Thioredoxin is a small redox protein that reduces disulfides in other proteins.

Target sequence: MALEITDATFEEVVLKSDKPVLVDFWAVWCGPCKMLAPVVSELSADFEGKAVIGKVDVDNNQEFASKYGIRNIPTVLVFKNGEVVGRQVGVAPKKAYEDLINEAL

The site spans loop residues V28–C30, V58–N61 and G69–I73, with helical residues G31, P32, K34, Q62, A65 and S66. The binder is an antibody Fv.

Starting design: VH: QVQLQQSGPRLVRPSQTLSLTCAISGDSTSTGVKIVSWIRQSPSRGLEWLGRTIVYEKVFNYYAVSVKSRITVNPDTSRNQFTLQLNSVTPEDTALYYCAREIQTDGGYLTIDYWGQGTLVTVSS VL: QSALTQPASVSGSPGQSITISCTGTSSDVRIGDGASWYQQHPDKAPKVLLYDVSKRASGVSSRFSGSKSGNTASLTISGLQAEDQADYHCSSLATIYNWVFGGGTKLTVL

Co-folded model of the target and the binder:
Amino acid sequence: MALEITDATFEEVVLKSDKPVLVDFWAVWCGPCKMLAPVVSELSADFEGKAVIGKVDVDNNQEFASKYGIRNIPTVLVFKNGEVVGRQVGVAPKKAYEDLINEAL
Amino acid sequence: QVQLQQSGPRLVRPSQTLSLTCAISGDSTSTGVKIVSWIRQSPSRGLEWLGRTIVYEKVFNYYAVSVKSRITVNPDTSRNQFTLQLNSVTPEDTALYYCAREIQTDGGYLTIDYWGQGTLVTVSS
Amino acid sequence: QSALTQPASVSGSPGQSITISCTGTSSDVRIGDGASWYQQHPDKAPKVLLYDVSKRASGVSSRFSGSKSGNTASLTISGLQAEDQADYHCSSLATIYNWVFGGGTKLTVL
């Protein structure tokens, strides 16, 4: 299961992480986001111990979605050492996300 | 085919509340998500987005900063109608008011696919 | 001031091509990949022409095309016809929820 990340936890969980962090920006009304959810869950299992896989509900957590210029969902960002090092806009095959995480390891 | 039919008064006095209704017909989408924005148009400001209602399992409302303190957008109990209320109007609120349906595209963006016919509202004493 | 900058007017002759630009006004107001274009004839509501920069809405002629380069989206109308005389508006999402619009461009077909 992907970790739920909020405005209150984003800095500690994402920006101060010693591992790469994949963040899935989503909303409950977003059909494509629901299509991506199983893929993100698989990534969480696949990269356990190597990367943090989390999600941000943009309807209830707007601060960092705004800061990182999220204008469509789903959007996936990959962070390393507090910086964005990867981005996938829209739904993509699982391999695209794997490649982004692997590049950040 | 989707049609957005607007109704509401055309003349409103200063300090009163402007109230408009948008009825959607012909919507055959299977997603269960309904998204309506309100946009106004004036010669001095052009097109100006005011707010949005998203109806799914819950209602989510979003407002432009410029009107946030005075605006309410709501779905009707039937879920086929949407209302706009703008409180404490002044002559600067005189404009042509549109409702507009939005959908999410395959790229994940919201986009406007249908506009209502427009309601010219004059704010004057 | 509109959040997006468009030329106030453009003109062209029947059969020619014209391009209308739409540029973000600052680093905080940028054209995104969700940029849209609308056609508005006098006394009519706007009608969507393009969305997601370059995708045509249903029923829109292939004479209308769109592109984006940097902070500028462009609408190109080829083979101008008299009925293309109208106002053209661009829009972009400033956030996932907040629409911003250009000031509009009046196209005159001479």
């Amino acid at each position: 299961m992907a970790l739920e990340i909020t405005d209150a936890t984003f800095e500690e969980v994402v920006l101060k992480s010693d591992k790469p962090v994949l963040v899935d920006f989503w909303a409950v009304w977003c059909g494509p986001c629901k299509m991506l959810a199983p893929v993100v869950s698989e990534l969480s299992a696949d990269f356990e111990g190597k990367a943090v896989i989390g999600k941000v509900d943009v309807d209830n957590n707007q601060e960092f979605a705004s800061k990182y210029g999220i204008r469509n969902i789903p959007t996936v960002l990959v962070f390393k050492n507090g910086e964005v090092v990867g981005r996938q806009v829209g739904v993509a095959p699982k391999k695209a996300y794997e490649d982004l995480i692997n590049e950040a390891l | 085919q989707v049609q957005l039919q607007q109704s509401g008064p055309r003349l409103v006095r200063p300090s009163q509340t402007l109230s408009l209704t948008c009825a959607i017909s012909g919507d055959s989408t299977s997603t269960g998500v309904k998204i309506v924005s309100w946009i106004r148009q004036s010669p001095s400001r052009g097109l100006e987005w005011l707010g949005r209602t998203i109806v799914y399992e819950k209602v989510f409302n979003y407002y432009a900063v410029s009107v946030k303190s005075r605006i309410t957008v709501n779905p009707d109990t039937s879920r086929n109608q949407f209302t706009l209320q703008l409180n404490s109007v002044t002559p600067e609120d005189t404009a042509l008011y549109y409702c507009a349906r939005e959908i999410q595209t395959d790229g994940g963006y919201l986009t406007i696919d249908y506009w209502g016919q427009g309601t010219l509202v004059t704010v004057s004493s | 001031q509109s959040a997006l900058t468009q030329p106030a007017s453009v003109s062209g002759s029947p059969g020619q091509s014209i391009t209308i630009s739409c540029t973000g006004t600052s680093s905080d107001v940028r054209i995104g990949d969700g940029a849209s274009w609308y056609q508005q004839h006098p006394d009519k509501a706007p009608k969507v022409l393009l969305y997601d920069v370059s995708k045509r809405a249903s029923g829109v002629s292939s004479r209308f095309s769109g592109s984006k380069s940097g902070n500028t989206a462009s609408l190109t109308i080829s083979g101008l016809q008299a009925e293309d005389q109208a106002d053209y508006h661009c829009s972009s999402l400033a956030t996932i929820y907040n629409w911003v619009f250009g000031g509009g461009t009046k196209l005159t077909v001479l």

Binder residues are marked VH or VL, unmarked residues belong to the target, and numbering is sequential along each chain. All structures and binding outcomes here are computed predictions, not measurements.

## Trial 1

VL T95S and VL Y97K together rank worse than the start. VL 95 grazes I70 and R71 either way. The lysine trades the tyrosine's hydrogen bond to D59 for bonding and packing with Q62, possibly a poor exchange.

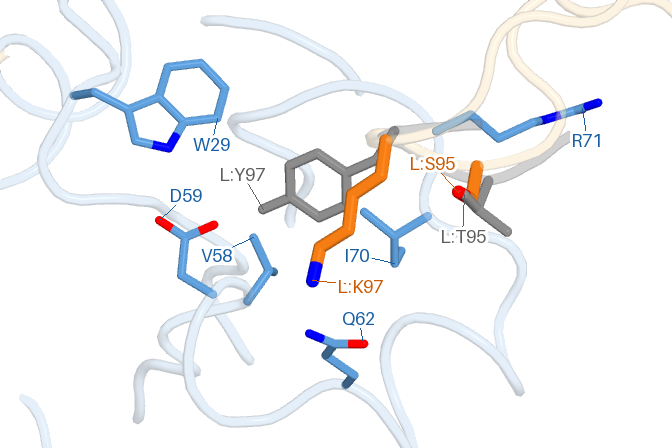
VL Y97K and T95S near D59, Q62, I70 and R71, with old side chains gray, new ones orange and target residues blue. Only one of the repeated predictions is pictured each time, with dashes for its possible hydrogen bonds; the text counts only contacts that most of the models share.

## Trial 2

With VH Y56G and VH Y109H, computed binding goes down. Glycine gives up packing on V28 and W29 and a hydrogen bond to K34. Histidine keeps N72 but loses R71, and the VH G107 backbone bond to N72 disappears. Either tyrosine's loss could be responsible.

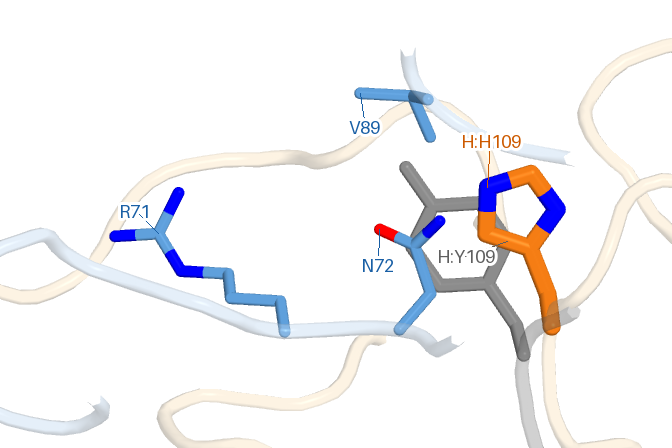
VH Y109H with R71, N72 and V89.

## Trial 3

VH K34S with VL R30D scores above the start and becomes the current lead. The VL arginine only brushes R71, a like charge, whereas aspartate forms a salt bridge with it. That is a plausible source of the gain, though VH 34, without steady target contact, may contribute indirectly.

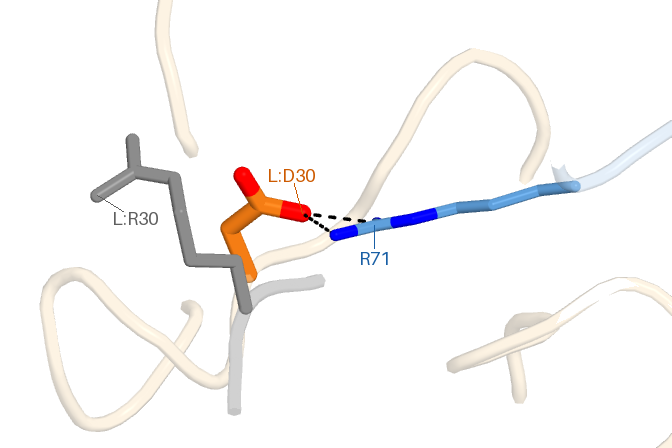
VL R30D with R71.

## Trial 4

VH I54Y and VH G108W make predicted affinity far lower. VH 54 still rests against W29, but VH F60 no longer does. Tryptophan reaches G90 where glycine skims P32, N72 and I73, and its bulk may fit poorly so close to the target.

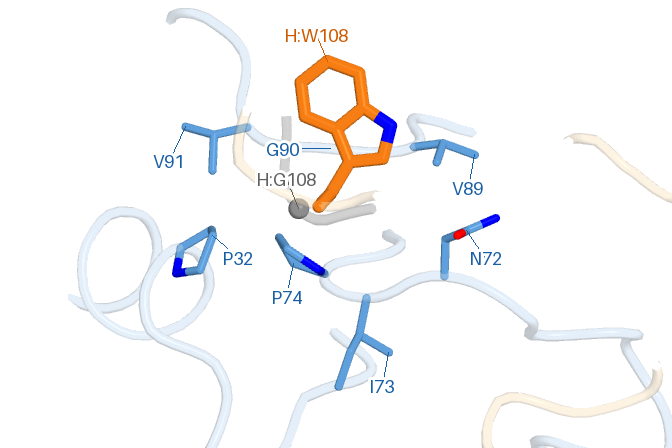
VH G108W among P32, N72, I73 and G90.

## Trial 5

VL A35V plus VL A94E is superior by the score, and both are kept. VL 35 has no steady target contact, and VL 94 retains its backbone bond to R71, whose charge may favor a nearby glutamate. Backbone bonds form from VL L93 to R71 and VL I96 to I70, and VH Y62 meets Q62, while VH F60 leaves V28 and W29 and VH Q104 leaves P32.

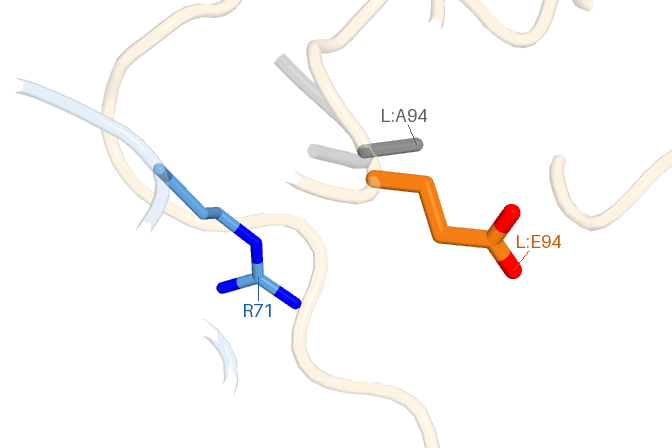
VL A94E with R71.

## Trial 6

The pairing of VH Y109Q and VL L93F ranks far worse. Glutamine loses the tyrosine's packing on R71, which phenylalanine now contacts. The pose shifts and VH G107 loses its bond to N72, so the cost may be spread across the interface.

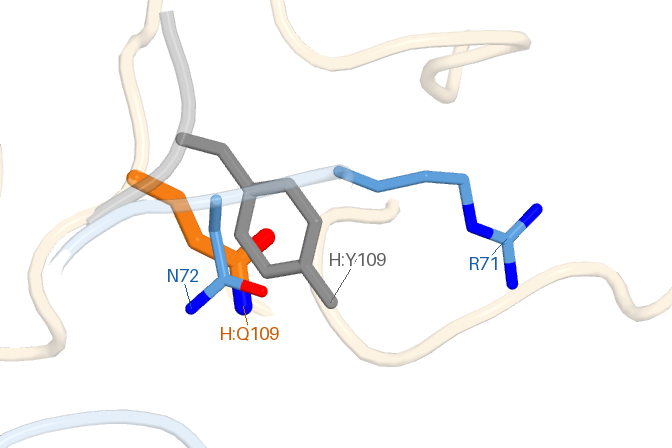
VH Y109Q with R71 and N72.

## Trial 7

VH G108E and VL Y97S score below the current lead. Glutamate lies against P32 and G90 but lacks the glycine's backbone bond to I73. Serine appears too short to replace the tyrosine, losing its bond to the V58 backbone and its packing on V58, Q62 and A65.

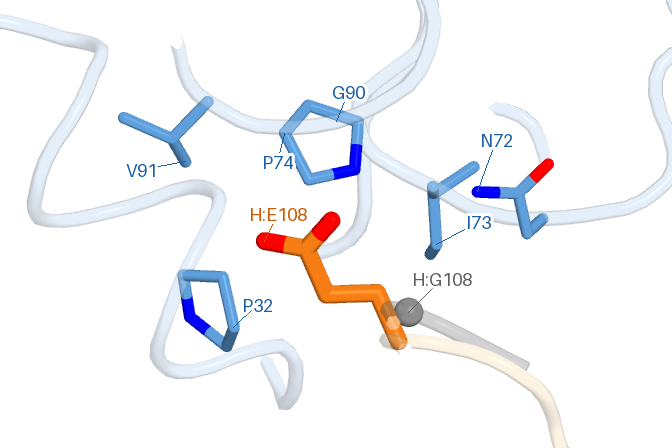
VH G108E among P32, I73 and G90.

## Trial 8

After VL N98D and VL W99R, computed binding goes up, and both join the current lead. Neither position touches the target steadily, before or after. Nearby VL I96 gains packing on W29, suggesting an effect on loop shape, but direct contacts do not explain the result.

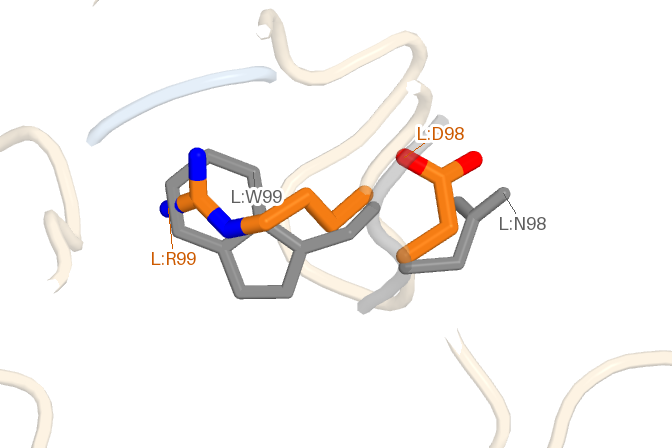
VL N98D and W99R, with no target residue near enough to draw.

## Trial 9

VL V29Q with VL Y97N is inferior by the score. VL 29 stays out of steady contact. Asparagine only grazes V58, D59 and Q62, whereas tyrosine covers V58, Q62, A65 and S66, so the missing ring is the likelier cause.

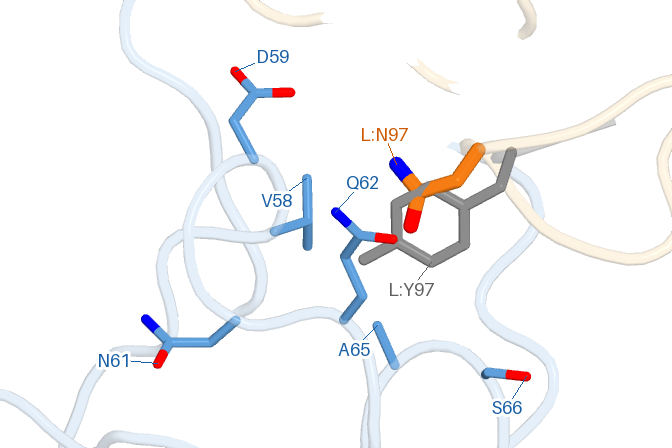
VL Y97N near V58, Q62, A65 and S66.

## Trial 10

With VL L93D and VL T95K, predicted affinity is much lower. Aspartate preserves the backbone bond to R71. Lysine settles against S66 as VL Y97 loses that contact, and VL I96 leaves W29. The new charges may disturb how this loop sits.

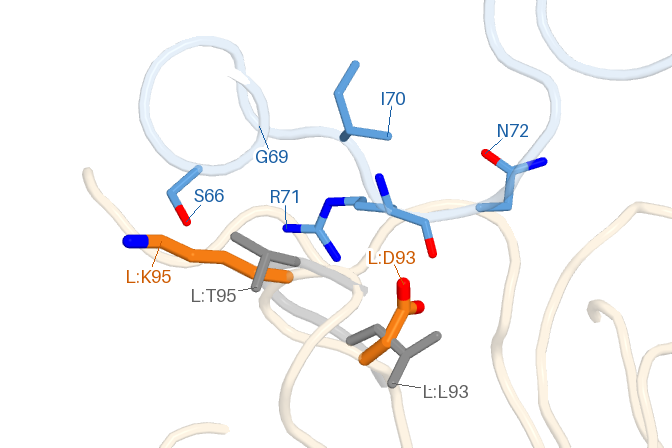
VL T95K and L93D near S66, I70 and R71.

## Trial 11

VL I31L and VL Y97F score about level with the current lead and are not kept. Leucine brushes R71, and VL E94 loses its bond there. Phenylalanine cannot bond to the V58 backbone but covers the same four residues as tyrosine, suggesting that the ring matters more than the hydroxyl.

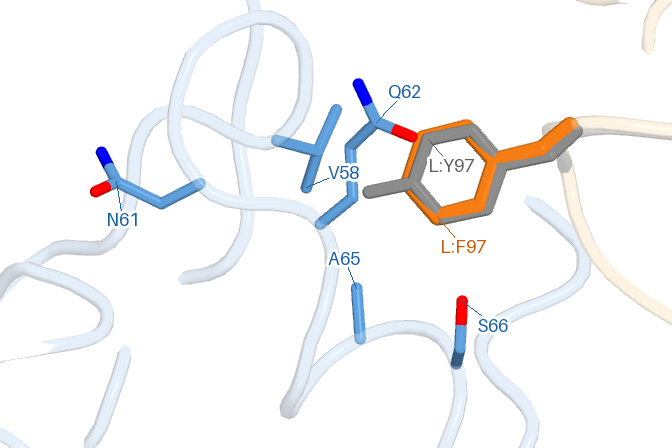
VL Y97F near V58, Q62, A65 and S66.

## Trial 12

Combining VH Y109Q with VL I96F sends computed binding sharply down. Glutamine holds both R71 and N72 this time. Phenylalanine adds V58 and N72 to the isoleucine's contacts, but VL Y97 comes off A65 and S66. Crowding is possible, as is a cost from losing the VH ring.

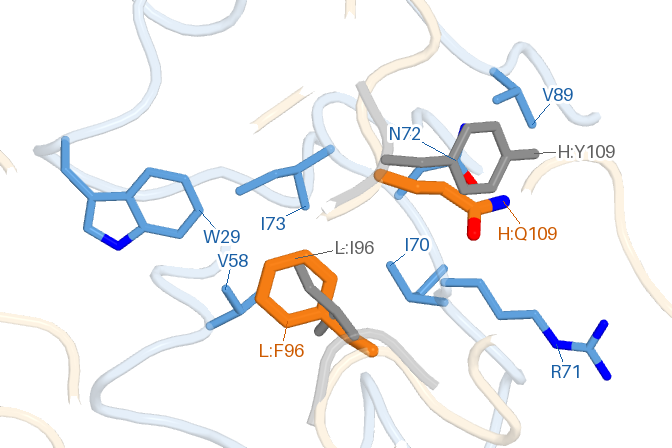
VL I96F and VH Y109Q near W29, V58, R71 and N72.

## Trial 13

VL L93P with VL Y97F ranks about the same, so the current lead stands. Proline maintains the backbone bond to R71, and phenylalanine still covers V58, Q62 and A65. Losing the VL E94 bond to R71 and VL I96 packing on W29 carries no evident net cost.

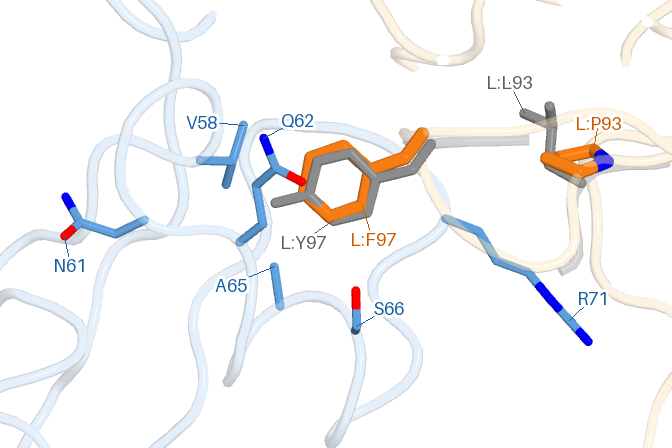
VL Y97F and L93P near V58, Q62, A65 and R71.

## Trial 14

VH Y56L and VL I96V score far below the current lead. Leucine retains V28 and W29 but cannot hydrogen-bond to K34. The shorter valine meets I70 instead of I73, while VL Y97 loses Q62 and A65 and VL L93 its bond to R71. Both mutations may contribute.

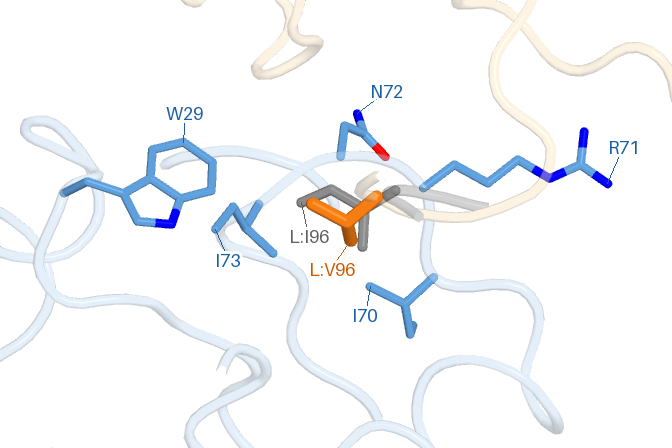
VL I96V among W29, I70, R71 and I73.

## Trial 15

VH T105S and VH Y109F leave predicted affinity essentially unchanged, and neither is carried forward. VH 105 makes no steady contact. Phenylalanine lies against R71 and N72 as tyrosine does, so this hydroxyl also looks dispensable.

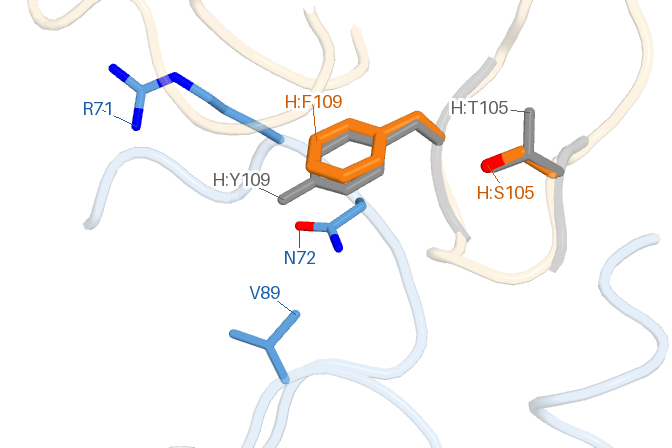
VH Y109F and T105S with R71, N72 and V89.

## Trial 16

VL L93Y plus VL E94D is far inferior by the score. Both backbone bonds to R71 survive and tyrosine adds packing there, yet VL I96 loses W29 and VL Y97 loses S66. A bulky ring or a shorter acid may displace the loop.

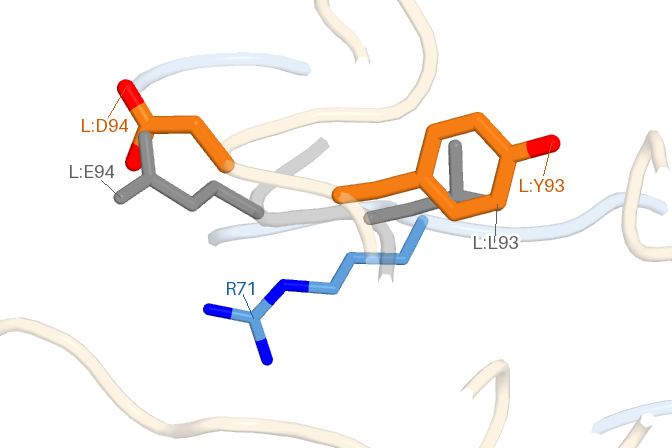
VL L93Y and E94D with R71.

## Trial 17

With VH F60N and VL Y97Q, the design ranks worse. VH 60 still contacts D59. Glutamine keeps Q62 and the bond to the V58 backbone but loses packing on V58, A65 and S66, again pointing to the ring. VL I96 also leaves W29 and I73.

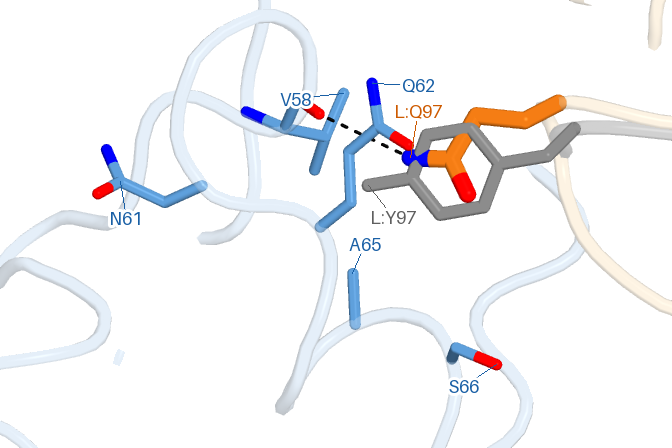
VL Y97Q near V58, Q62, A65 and S66.

## The final design

The best design comes from trial 8 and ranks far better than the start, with a confidently predicted interface. It carries VH K34S and VL R30D, A35V, A94E, N98D and W99R.

Final sequence: VH: QVQLQQSGPRLVRPSQTLSLTCAISGDSTSTGVSIVSWIRQSPSRGLEWLGRTIVYEKVFNYYAVSVKSRITVNPDTSRNQFTLQLNSVTPEDTALYYCAREIQTDGGYLTIDYWGQGTLVTVSS VL: QSALTQPASVSGSPGQSITISCTGTSSDVDIGDGVSWYQQHPDKAPKVLLYDVSKRASGVSSRFSGSKSGNTASLTISGLQAEDQADYHCSSLETIYDRVFGGGTKLTVL

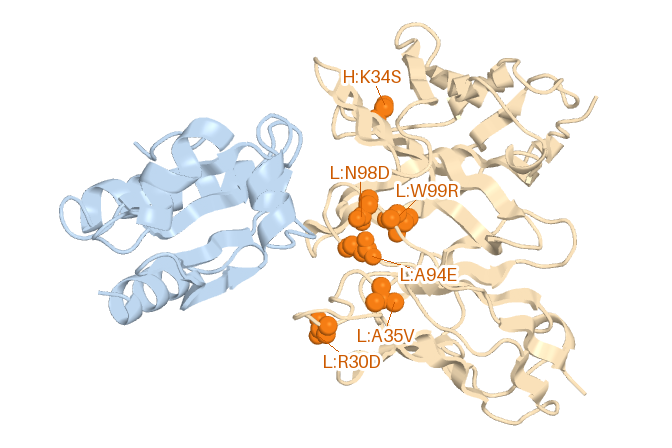
The final complex, with target pale blue, binder pale orange and mutated side chains as orange spheres.

## What the target wants

Mutations come in pairs, so preferences at single positions are inferred. The predictions favor hydrophobic packing around W29 from VH V33, I54, Y56 and L110, with VH Y56 also bonding to K34. They favor isoleucine at VL 96, spanning W29, R71 and I73, and tyrosine or phenylalanine both at VH 109, against R71 and N72, and at VL 97, against V58 and the Q62–S66 helix.

Near R71, acids at VL 30 and VL 94 (glutamate at the latter) accompany gains, while VL 93 does best with leucine or proline. The predictions argue against an acid or aromatic at VL 93, a large side chain replacing VH G108, resizing VL I96, and removing the rings at VH 56, VH 109 or VL 97.